The target was an AMP-binding enzyme C-terminal domain-containing protein from Rhodococcus.

Target sequence: MVGRPEDALLYKGYTVDPQELEQLLLSRRGILDAVVVGRSVLGVGEMPVAFVVADAAESVTAEELIAFVAAAVPPYKKVREVVFVDELPLSPRGTVLRSALRDRLNEAHPEQSTEK

Starting nanobody, numbered sequentially along its chain: QVQLVESGGGLVQAGGSLRLSCAASGFIYYIRMAHWYRQAPGKEREWVAAISRGGTYIHYADSVKGRFTISRDNAKNTVYLQMNSLKPEDTAVYYCNVIGRPQKTPYDEYWGQGTQVTVSA

Predicted structure:
Amino acid sequence: MVGRPEDALLYKGYTVDPQELEQLLLSRRGILDAVVVGRSVLGVGEMPVAFVVADAAESVTAEELIAFVAAAVPPYKKVREVVFVDELPLSPRGTVLRSALRDRLNEAHPEQSTEK
Amino acid sequence: QVQLVESGGGLVQAGGSLRLSCAASGFIYYIRMAHWYRQAPGKEREWVAAISRGGTYIHYADSVKGRFTISRDNAKNTVYLQMNSLKPEDTAVYYCNVIGRPQKTPYDEYWGQGTQVTVSA
């Protein structure tokens, strides 16, 4: 496990490091910023979902990004969904508020939240 | 290698104005959040203002609210602090602080070297 332990995802019993997925996305042309958080899914754990700020000058689709990551990682690490946003939610200090993103996912897909 | 360059400081009379600039260069090409801090002699560093890339988060310390305006030009990768109605109490070294997106390091925070602002009575 690399990155911050509190951000780790548990997908089908595997530990998935969101920072690894984020770095892959950030290496791609057309991506300005990216964060990966987990959607709680009964019986699965935390499904990886990417929130992406795309360069308006580039034509980037969710399908392209999912395929891009899938080509570089084992199947259990795949990003399963991409949500495009204009800006990531930030704390006053400039850190990404991952809890706000997880809360957004729970509202769109009303699964049991695993609040910590 | 210089990453952040502050400019615009100087000596000004009370009631006057100054505009500080903070230009980011090199590998700092995407700024998520920028801040201005200041430190007066013998005092702890104090947060002054913050702005997010999209401008959805813009906040000020109470001591400068209504007098200072933070802004940014994303195409020039530059952050500004317009300081109006300056008071002697605003005398300090002003520092630019930026938080970039993660790159090859887990910590993408950068500081400028500071620019002196002196407000005479």
């Amino acid at each position: 496990m690399v990155g911050r332990p509190e951000d780790a995802l548990l997908y089908k019993g595997y530990t998935v490091d969101p920072q690894e997925l984020e770095q892959l996305l950030l290496s791609r042309r057309g991506i300005l910023d990216a964060v990966v958080v987990g959607r709680s899914v009964l019986g699965v754990g935390e499904m990886p979902v990417a929130f992406v700020v795309a360069d308006a000058a580039e034509s980037v689709t969710a399908e392209e990004l999912i395929a891009f990551v899938a080509a570089a990682v084992p199947p259990y690490k795949k990003v399963r969904e991409v949500v495009f946003v204009d800006e990531l939610p930030l704390s006053p200090r400039g850190t990404v508020l991952r809890s706000a993103l997880r809360d957004r996912l729970n509202e769109a897909h009303p699964e049991q939240s695993t609040e910590k | 290698q210089v990453q952040l360059v502050e400019s615009g400081g100087g000596l000004v009379q009370a009631g006057g104005s100054l505009r500080l600039s903070c230009a980011a260069s090199g590998f700092i090409y995407y700024i998520r959040m920028a801040h201005w801090y200041r430190q007066a002699p013998g005092k702890e560093r104090e947060w002054v203002a913050a702005i997010s890339r999209g401008g959805t988060y813009i906040h000020y310390a109470d001591s400068v609210k209504g007098r200072f305006t933070i802004s940014r030009d994303n195409a020039k990768n530059t952050v500004y602090l317009q300081m109006n109605s300056l008071k002697p109490e605003d005398t300090a070294v002003y520092y630019c602080n930026v938080i970039g997106r993660p790159q090859k390091t887990p910590y993408d925070e950068y500081w400028g070297q500071g620019t002196q602002v002196t407000v005479s009575a």

All structures and effects on binding described here came from a prediction model, not from laboratory measurements.

## Design 1: Arg53Asn

Arg53, in the binder's CDR2, only grazed target Glu87. Replacing it with asparagine was predicted to be advantageous, and this became the working design.

Asn53 was just as marginal a contact, but the nanobody shifted. Its Tyr29, His59 and Tyr107 settled against target Leu32, Pro92 and Leu26, respectively, while its Tyr57 left Pro92. The benefit probably came from this repositioning.

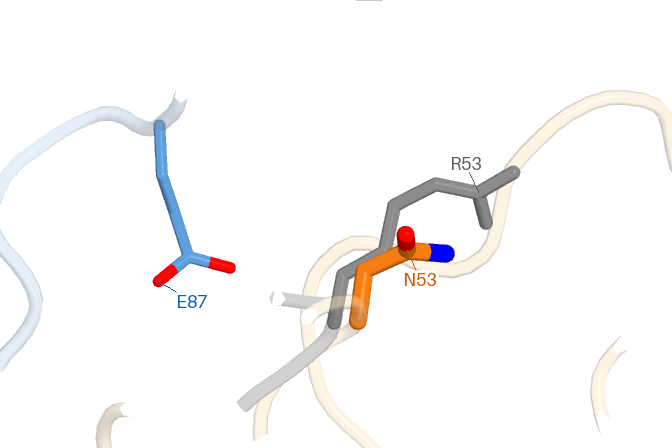
Arg53Asn beside target Glu87, with the old side chain in gray, the new one in orange and target residues in blue. The close-ups each come from a single predicted structure, whose polar contacts are dashed; only those that persist from model to model count as bonds in the text.

## Design 2: Arg32Asn + Tyr57Arg + Tyr107Phe

In the binder's CDR1, Arg32 formed a salt bridge with target Asp33 and lay against Leu90 and Val96. Tyr57 in CDR2 rested on target Glu87, Pro89 and Leu90. Tyr107 in CDR3 touched target Leu26 and hydrogen-bonded to Asp33 and the Leu32 backbone.

The combination was predicted to be severely damaging and was dropped. The model could no longer place the nanobody reliably. Losing the salt bridge was a plausible cause, since asparagine is short and uncharged, but the substitutions could not be judged separately.

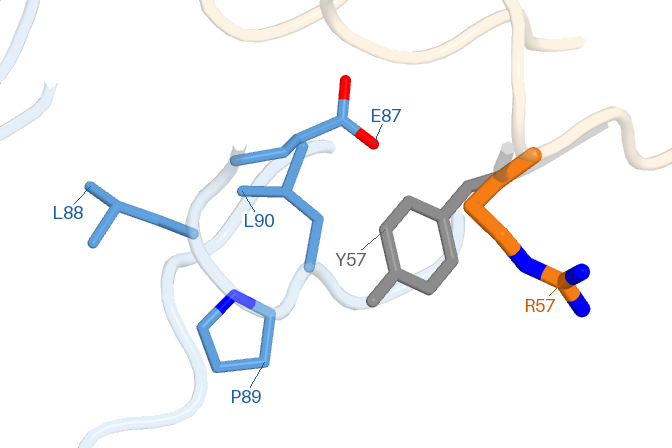
Tyr57Arg, overlaid on the earlier design's pose, with target Glu87, Leu88, Pro89 and Leu90.

## Design 3: Asn53Lys

The binder's Asn53 sat at the fringe of target Glu87. With lysine there, the design underperformed in silico, so asparagine stayed.

Lys53 did gain a hydrogen bond to Glu87, though through its backbone, and the contacts did not explain the decline. Both lysine and arginine had now done worse than asparagine, suggesting that this position disfavored long, positive side chains despite the nearby acid.

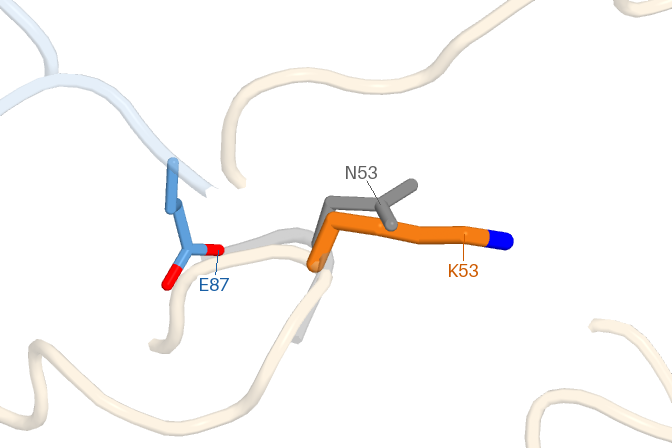
Asn53Lys next to target Glu87.

## Design 4: Tyr107Lys

The binder's Tyr107 lay against target Leu26 and Asp33, with hydrogen bonds to Asp33 and the Leu32 backbone. On substitution with lysine, the modelled interface deteriorated, and the working design kept tyrosine.

Lys107 found no lasting partner. The nanobody also moved, so that its Tyr57 took over from His59 on target Pro92. A flexible, charged chain was probably a poor replacement for a broad ring against the target's leucine.

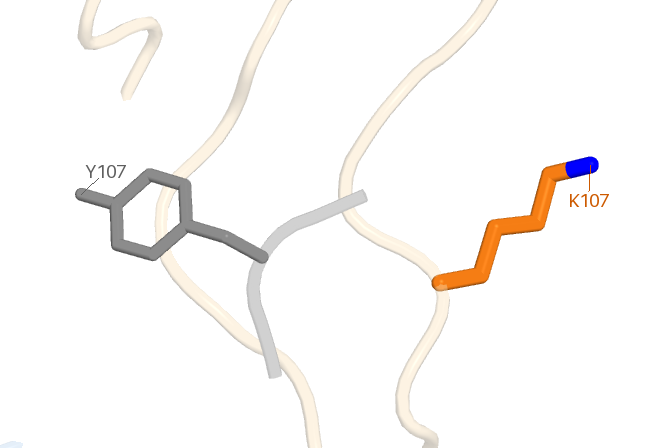
Tyr107Lys, with the old binder overlaid on the new pose and no target residue near enough to draw.

## Design 5: Gly54Leu + Tyr57Gln

Both positions lay in the binder's CDR2, where Gly54 made a backbone hydrogen bond to target Glu87 and Tyr57 covered Glu87, Pro89 and Leu90. The pair outperformed the working design in silico and replaced it.

Leu54 kept the backbone bond and added side-chain contact with target Asp86 and Glu87. Gln57 stayed against Pro89 and Leu90 while hydrogen-bonding to Glu87 and the backbones of Leu88 and Leu90. An amide can both donate and accept hydrogen bonds, which probably suited this loop's exposed backbone, although neither substitution was tested alone.

Elsewhere, binder Tyr30, Arg32 and Asn53 gained hydrogen bonds to target Asp33, the Gly94 backbone and Glu87, respectively. Binder Met33 left target Pro92, and Tyr107 lost its hold on Leu26 and Leu32.

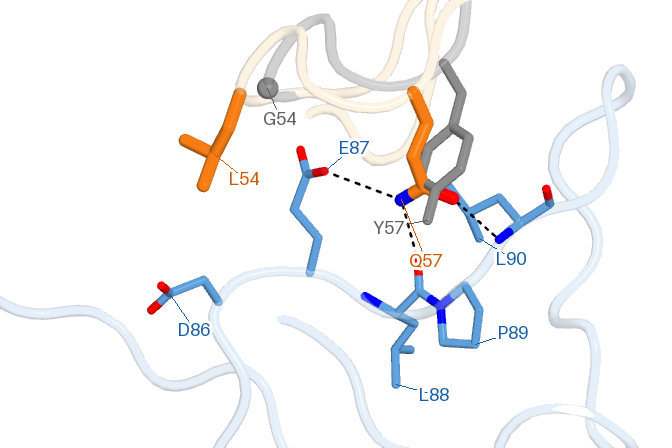
Gly54Leu + Tyr57Gln along target Asp86, Glu87, Leu88, Pro89 and Leu90.

## Design 6: Gln103Leu + Thr105Gly

Neither Gln103 nor Thr105, in the binder's CDR3, had a consistent partner on the target. Changing both was predicted to be tolerated, with no clear gain, and they were not carried forward.

Leu103 brushed target Gln23 and Leu26, Gly105 remained free, and the backbone of binder Pro102 gained a hydrogen bond to Gln23. These peripheral contacts apparently added little.

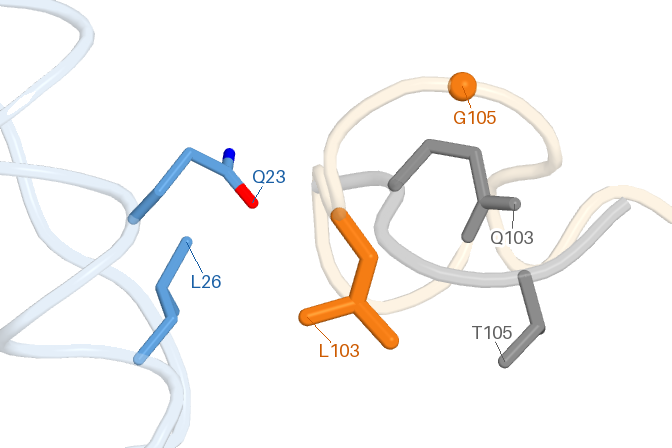
Gln103Leu + Thr105Gly near target Gln23 and Leu26.

## Design 7: Arg101Lys

Arg101, in the binder's CDR3, hydrogen-bonded to the backbones of target Leu26 and Ile31. Lysine preserved the charge but was predicted to be damaging, and arginine was retained.

Lys101 touched Leu26 and bonded to its backbone, but no longer reached Ile31. Binder Tyr107 regained its earlier contacts, while Tyr30 lost its bond to target Asp33 and Pro102 moved off that residue. Arginine's wide guanidinium group can bridge several backbone carbonyls, which lysine's compact amino group probably could not manage here.

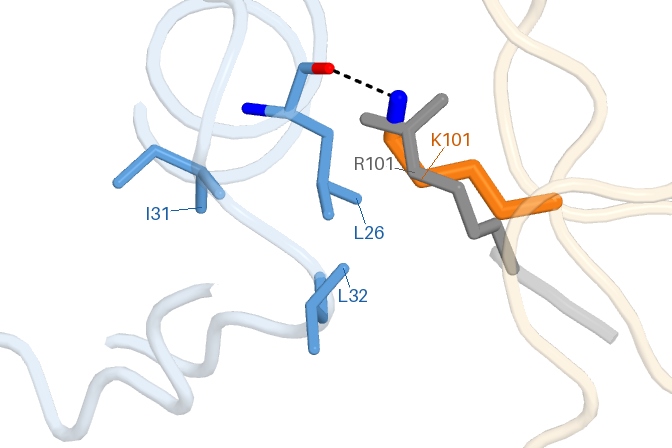
Arg101Lys with target Leu26, Ile31 and Leu32.

## Design 8: Tyr29Thr + Tyr30Phe + Ser52Asn

The binder's Tyr29 and Tyr30, in CDR1, both leaned on target Leu32 and hydrogen-bonded to Asp55 and Asp33, respectively. Ser52 in CDR2 bonded to target Glu87. This design underperformed in silico and was set aside.

Thr29 lost steady contact, and Phe30, lacking a hydroxyl, kept only Leu32. Asn52 still bonded to Glu87, but binder Asn53 and Leu54 lost their backbone bonds to it, and Arg32 lost its bond to target Gly94. New contacts at target Pro92, Gln23 and Leu26 did not compensate. Either the lost tyrosines or the disturbed CDR2 could have been responsible.

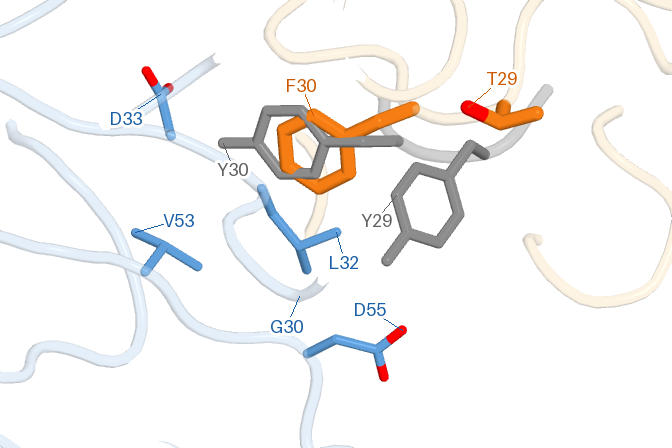
Tyr29Thr + Tyr30Phe with target Gly30, Leu32, Asp33, Val53 and Asp55.

## Design 9: Lys104Gly

Lys104, in the binder's CDR3, only skimmed target Gln23. Removing its side chain left the modelled interface about as good as before, and the working design was unchanged.

Gly104 lightly touched target Leu26. Elsewhere, the binder gained contacts with target Pro92, Arg93 and Val96 and gave up some with Asp33 and Gly94. The lysine appeared dispensable.

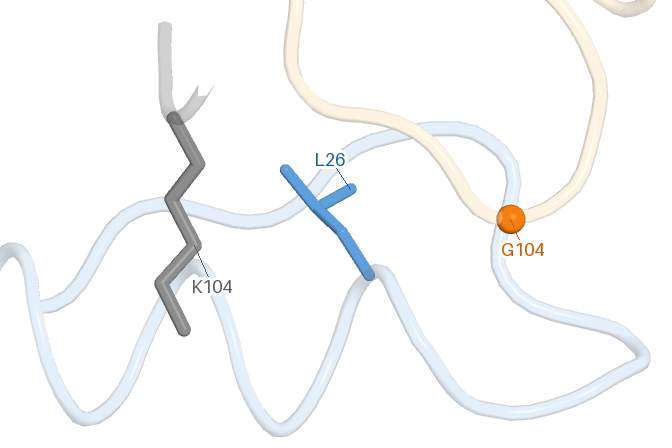
Lys104Gly near target Leu26, with the old binder overlaid on the new pose.

## Design 10: Met33Ser + Lys104Gly + Tyr107Phe

Met33, in the binder's CDR1, rested on target Leu90 and Gly94. In CDR3, Lys104 grazed target Gln23, and Tyr107 had by now no stable contact. The modelled interface improved, and all three substitutions entered the working design.

Ser33 kept only faint contact with Leu90 and Gly94, and Gly104 had no regular partner, but Phe107 lay against target Leu26 and Asp33. Binder Arg32 picked up target Val96 while losing its Gly94 bond; Tyr30 lost its bond to target Asp33, and Pro102 its contact there.

Since Lys104Gly alone had been neutral, the gain probably involved one or both of the other substitutions. A nonpolar ring suits a leucine surface, and the smaller serine may have let its neighbors settle.

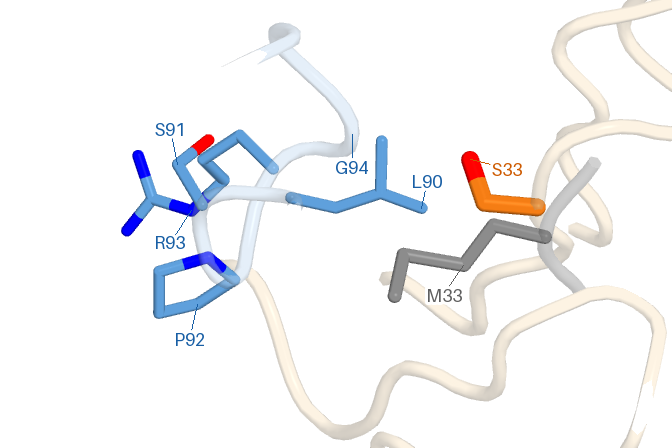
Met33Ser facing target Leu90, Ser91, Pro92, Arg93 and Gly94.

## Design 11: Leu54Met

The binder's Leu54 touched target Asp86 and Glu87 and bonded to the latter through its backbone. Methionine was predicted to be tolerated but offered no advantage, so leucine remained.

Met54 reproduced these contacts, although binder Asn53 lost its backbone bond to Glu87. The two similarly sized, nonpolar side chains seemed interchangeable.

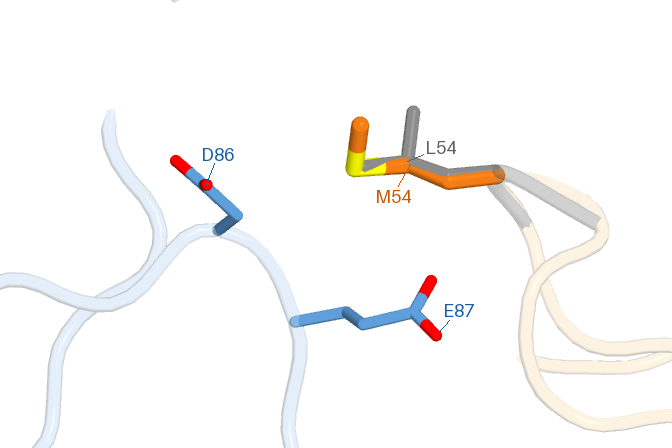
Leu54Met beside target Asp86 and Glu87.

## Design 12: Tyr30Ile + Arg32Tyr + Ser33Asp

In the binder's CDR1, Tyr30 covered target Leu32 and Asp33, Arg32 paired with target Asp33 and touched Leu90 and Val96, and Ser33 brushed target Leu90 and Gly94. The modelled interface deteriorated drastically, and the design was discarded.

No dependable binding arrangement emerged. The substitutions removed the salt bridge and added a negative charge to a loop facing a target aspartate. As in design 2, the collapse accompanied the loss of binder Arg32, which implicated that residue without isolating it.

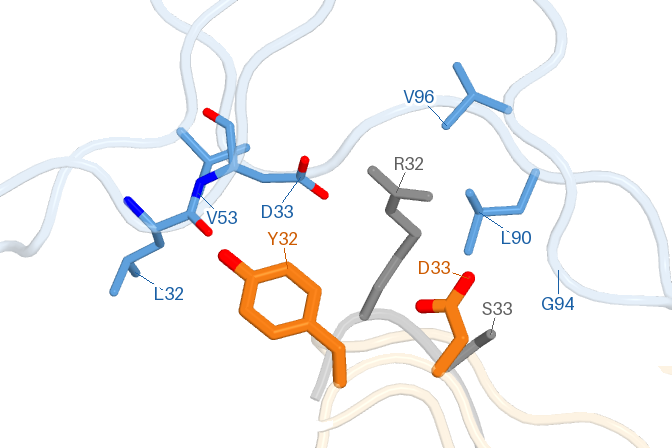
Arg32Tyr + Ser33Asp, overlaid on the earlier design's pose, with target Leu32, Asp33, Val53, Leu90, Gly94 and Val96.

## Design 13: Tyr30Arg + Ile99Leu

The binder's Tyr30 lay across target Leu32 and Asp33, while Ile99 in CDR3 sat on target Gly94. Together the substitutions underperformed in silico, and neither was kept.

Arg30 touched Leu32 but formed no salt bridge with the adjacent aspartate. Leu99 hardly reached Gly94, and binder His35 lost its hydrogen bond to the target Pro92 backbone. A poorer shape fit at either position could have accounted for the result.

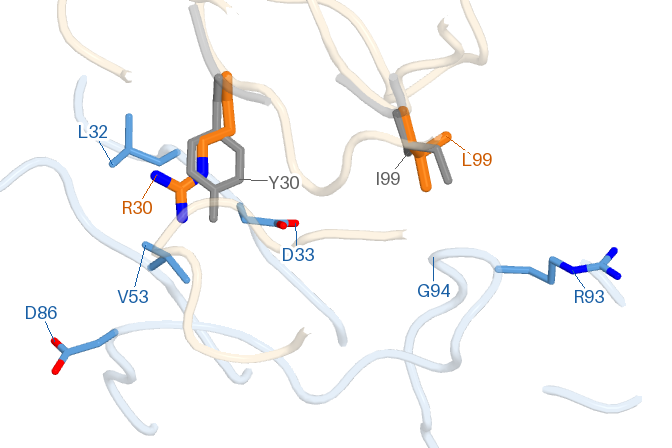
Tyr30Arg + Ile99Leu with target Leu32, Asp33, Val53, Asp86, Arg93 and Gly94.

## Design 14: Ile31Val + Asp108Gln

The binder's Ile31 in CDR1 and Asp108 in CDR3 made no persistent contact with the target. The design performed on a par with the working design in silico and did not replace it.

Val31 and Gln108 were equally uninvolved, which probably explained why even removing a charge mattered little.

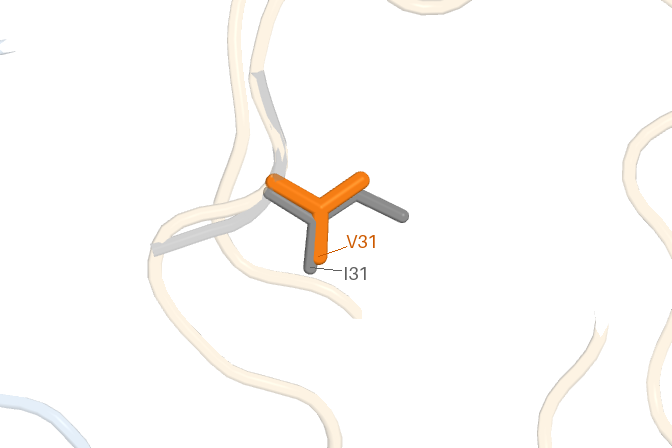
Ile31Val, with no target residue within drawing distance.

## Design 15: Ala50Leu + Arg101Phe

Ala50, in the binder's CDR2, nestled against target Pro92. Arg101 touched target Leu26 and hydrogen-bonded to the backbones of Leu26, Ile31 and Leu32. This pair was predicted to be highly damaging and was rejected.

Phe101 could make none of those bonds. It lay against target Leu26 and Asp33, which binder Phe107 no longer reached. Leu50 only skirted the target loop from Ser91 to Gly94, and binder His35 lost its Pro92 bond. Given the earlier result with lysine, losing Arg101 was the likelier cause, though Leu50 may have contributed.

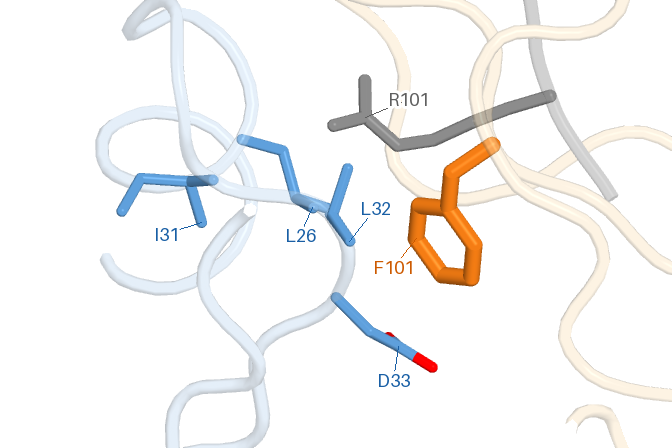
Arg101Phe with target Leu26, Ile31, Leu32 and Asp33.

## Design 16: Ala50Ile

Here the binder's Ala50, which rested on target Pro92, was changed alone. Isoleucine was predicted to be tolerated, without benefit, and alanine stayed.

Ile50 maintained the Pro92 contact, while binder His35 lost its bond to that residue's backbone. The site apparently had room for a larger side chain, lending some support to Arg101Phe as the main problem in design 15.

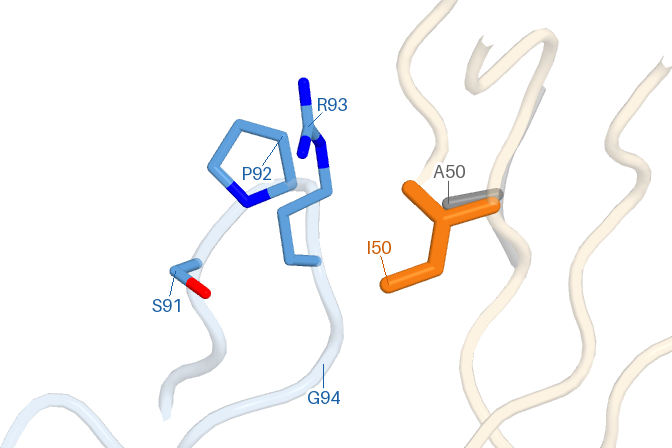
Ala50Ile against target Ser91, Pro92, Arg93 and Gly94.

## What the target wanted

Design 10 was the best overall, carrying Met33Ser + Arg53Asn + Gly54Leu + Tyr57Gln + Lys104Gly + Tyr107Phe. It outperformed the starting nanobody in silico by a wide margin, and its interface was predicted with confidence.

Final sequence: QVQLVESGGGLVQAGGSLRLSCAASGFIYYIRSAHWYRQAPGKEREWVAAISNLGTQIHYADSVKGRFTISRDNAKNTVYLQMNSLKPEDTAVYYCNVIGRPQGTPFDEYWGQGTQVTVSA

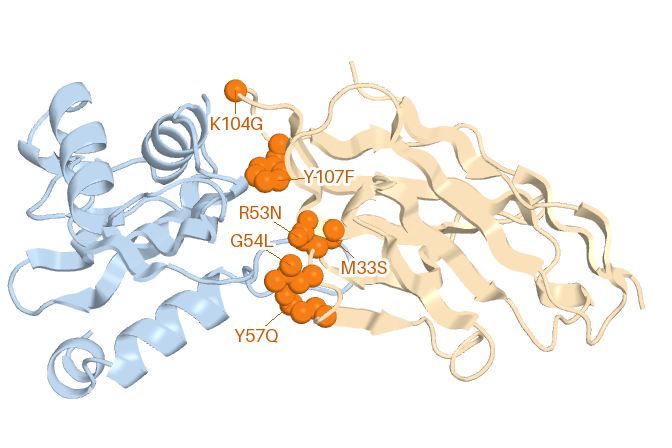
The final complex, with the target in pale blue, the binder in pale orange and side chains that differ from the start as orange spheres.

Around target Leu26, Ile31, Leu32 and Asp33, the predictions favored arginines flanked by aromatic rings. Binder Arg101 bonded to the target backbone, and Arg32 supplied the salt bridge to target Asp33. Binder Tyr29 and Tyr30 covered target Leu32, with Tyr29 also bonding to Asp55, while Phe107 covered Leu26.

Along target Asp86 to Leu90, they favored neutral hydrogen-bonding side chains. Binder Ser52, Thr56 and Gln57 converged on target Glu87, as did the backbones of Asn53 and Leu54. Gln57 also bound the target backbone, and position 54 accepted leucine or methionine. The target loop from Pro92 to Gly94 met binder His35, framework Trp47, Ala50, His59 and Ile99, mostly through close nonpolar or ring contacts. Binder positions 31, 103 to 105 and 108 accepted the changes tried.

The predictions argued against replacing binder Arg101, even with lysine, and against lysine at positions 53 or 107. Less certainly, because those substitutions came in groups, they disfavored removing Arg32 or the tyrosines at 29 and 30. Above all, they favored side chains with the right shape and hydrogen-bonding geometry over a positive charge simply placed near one of the target's acids.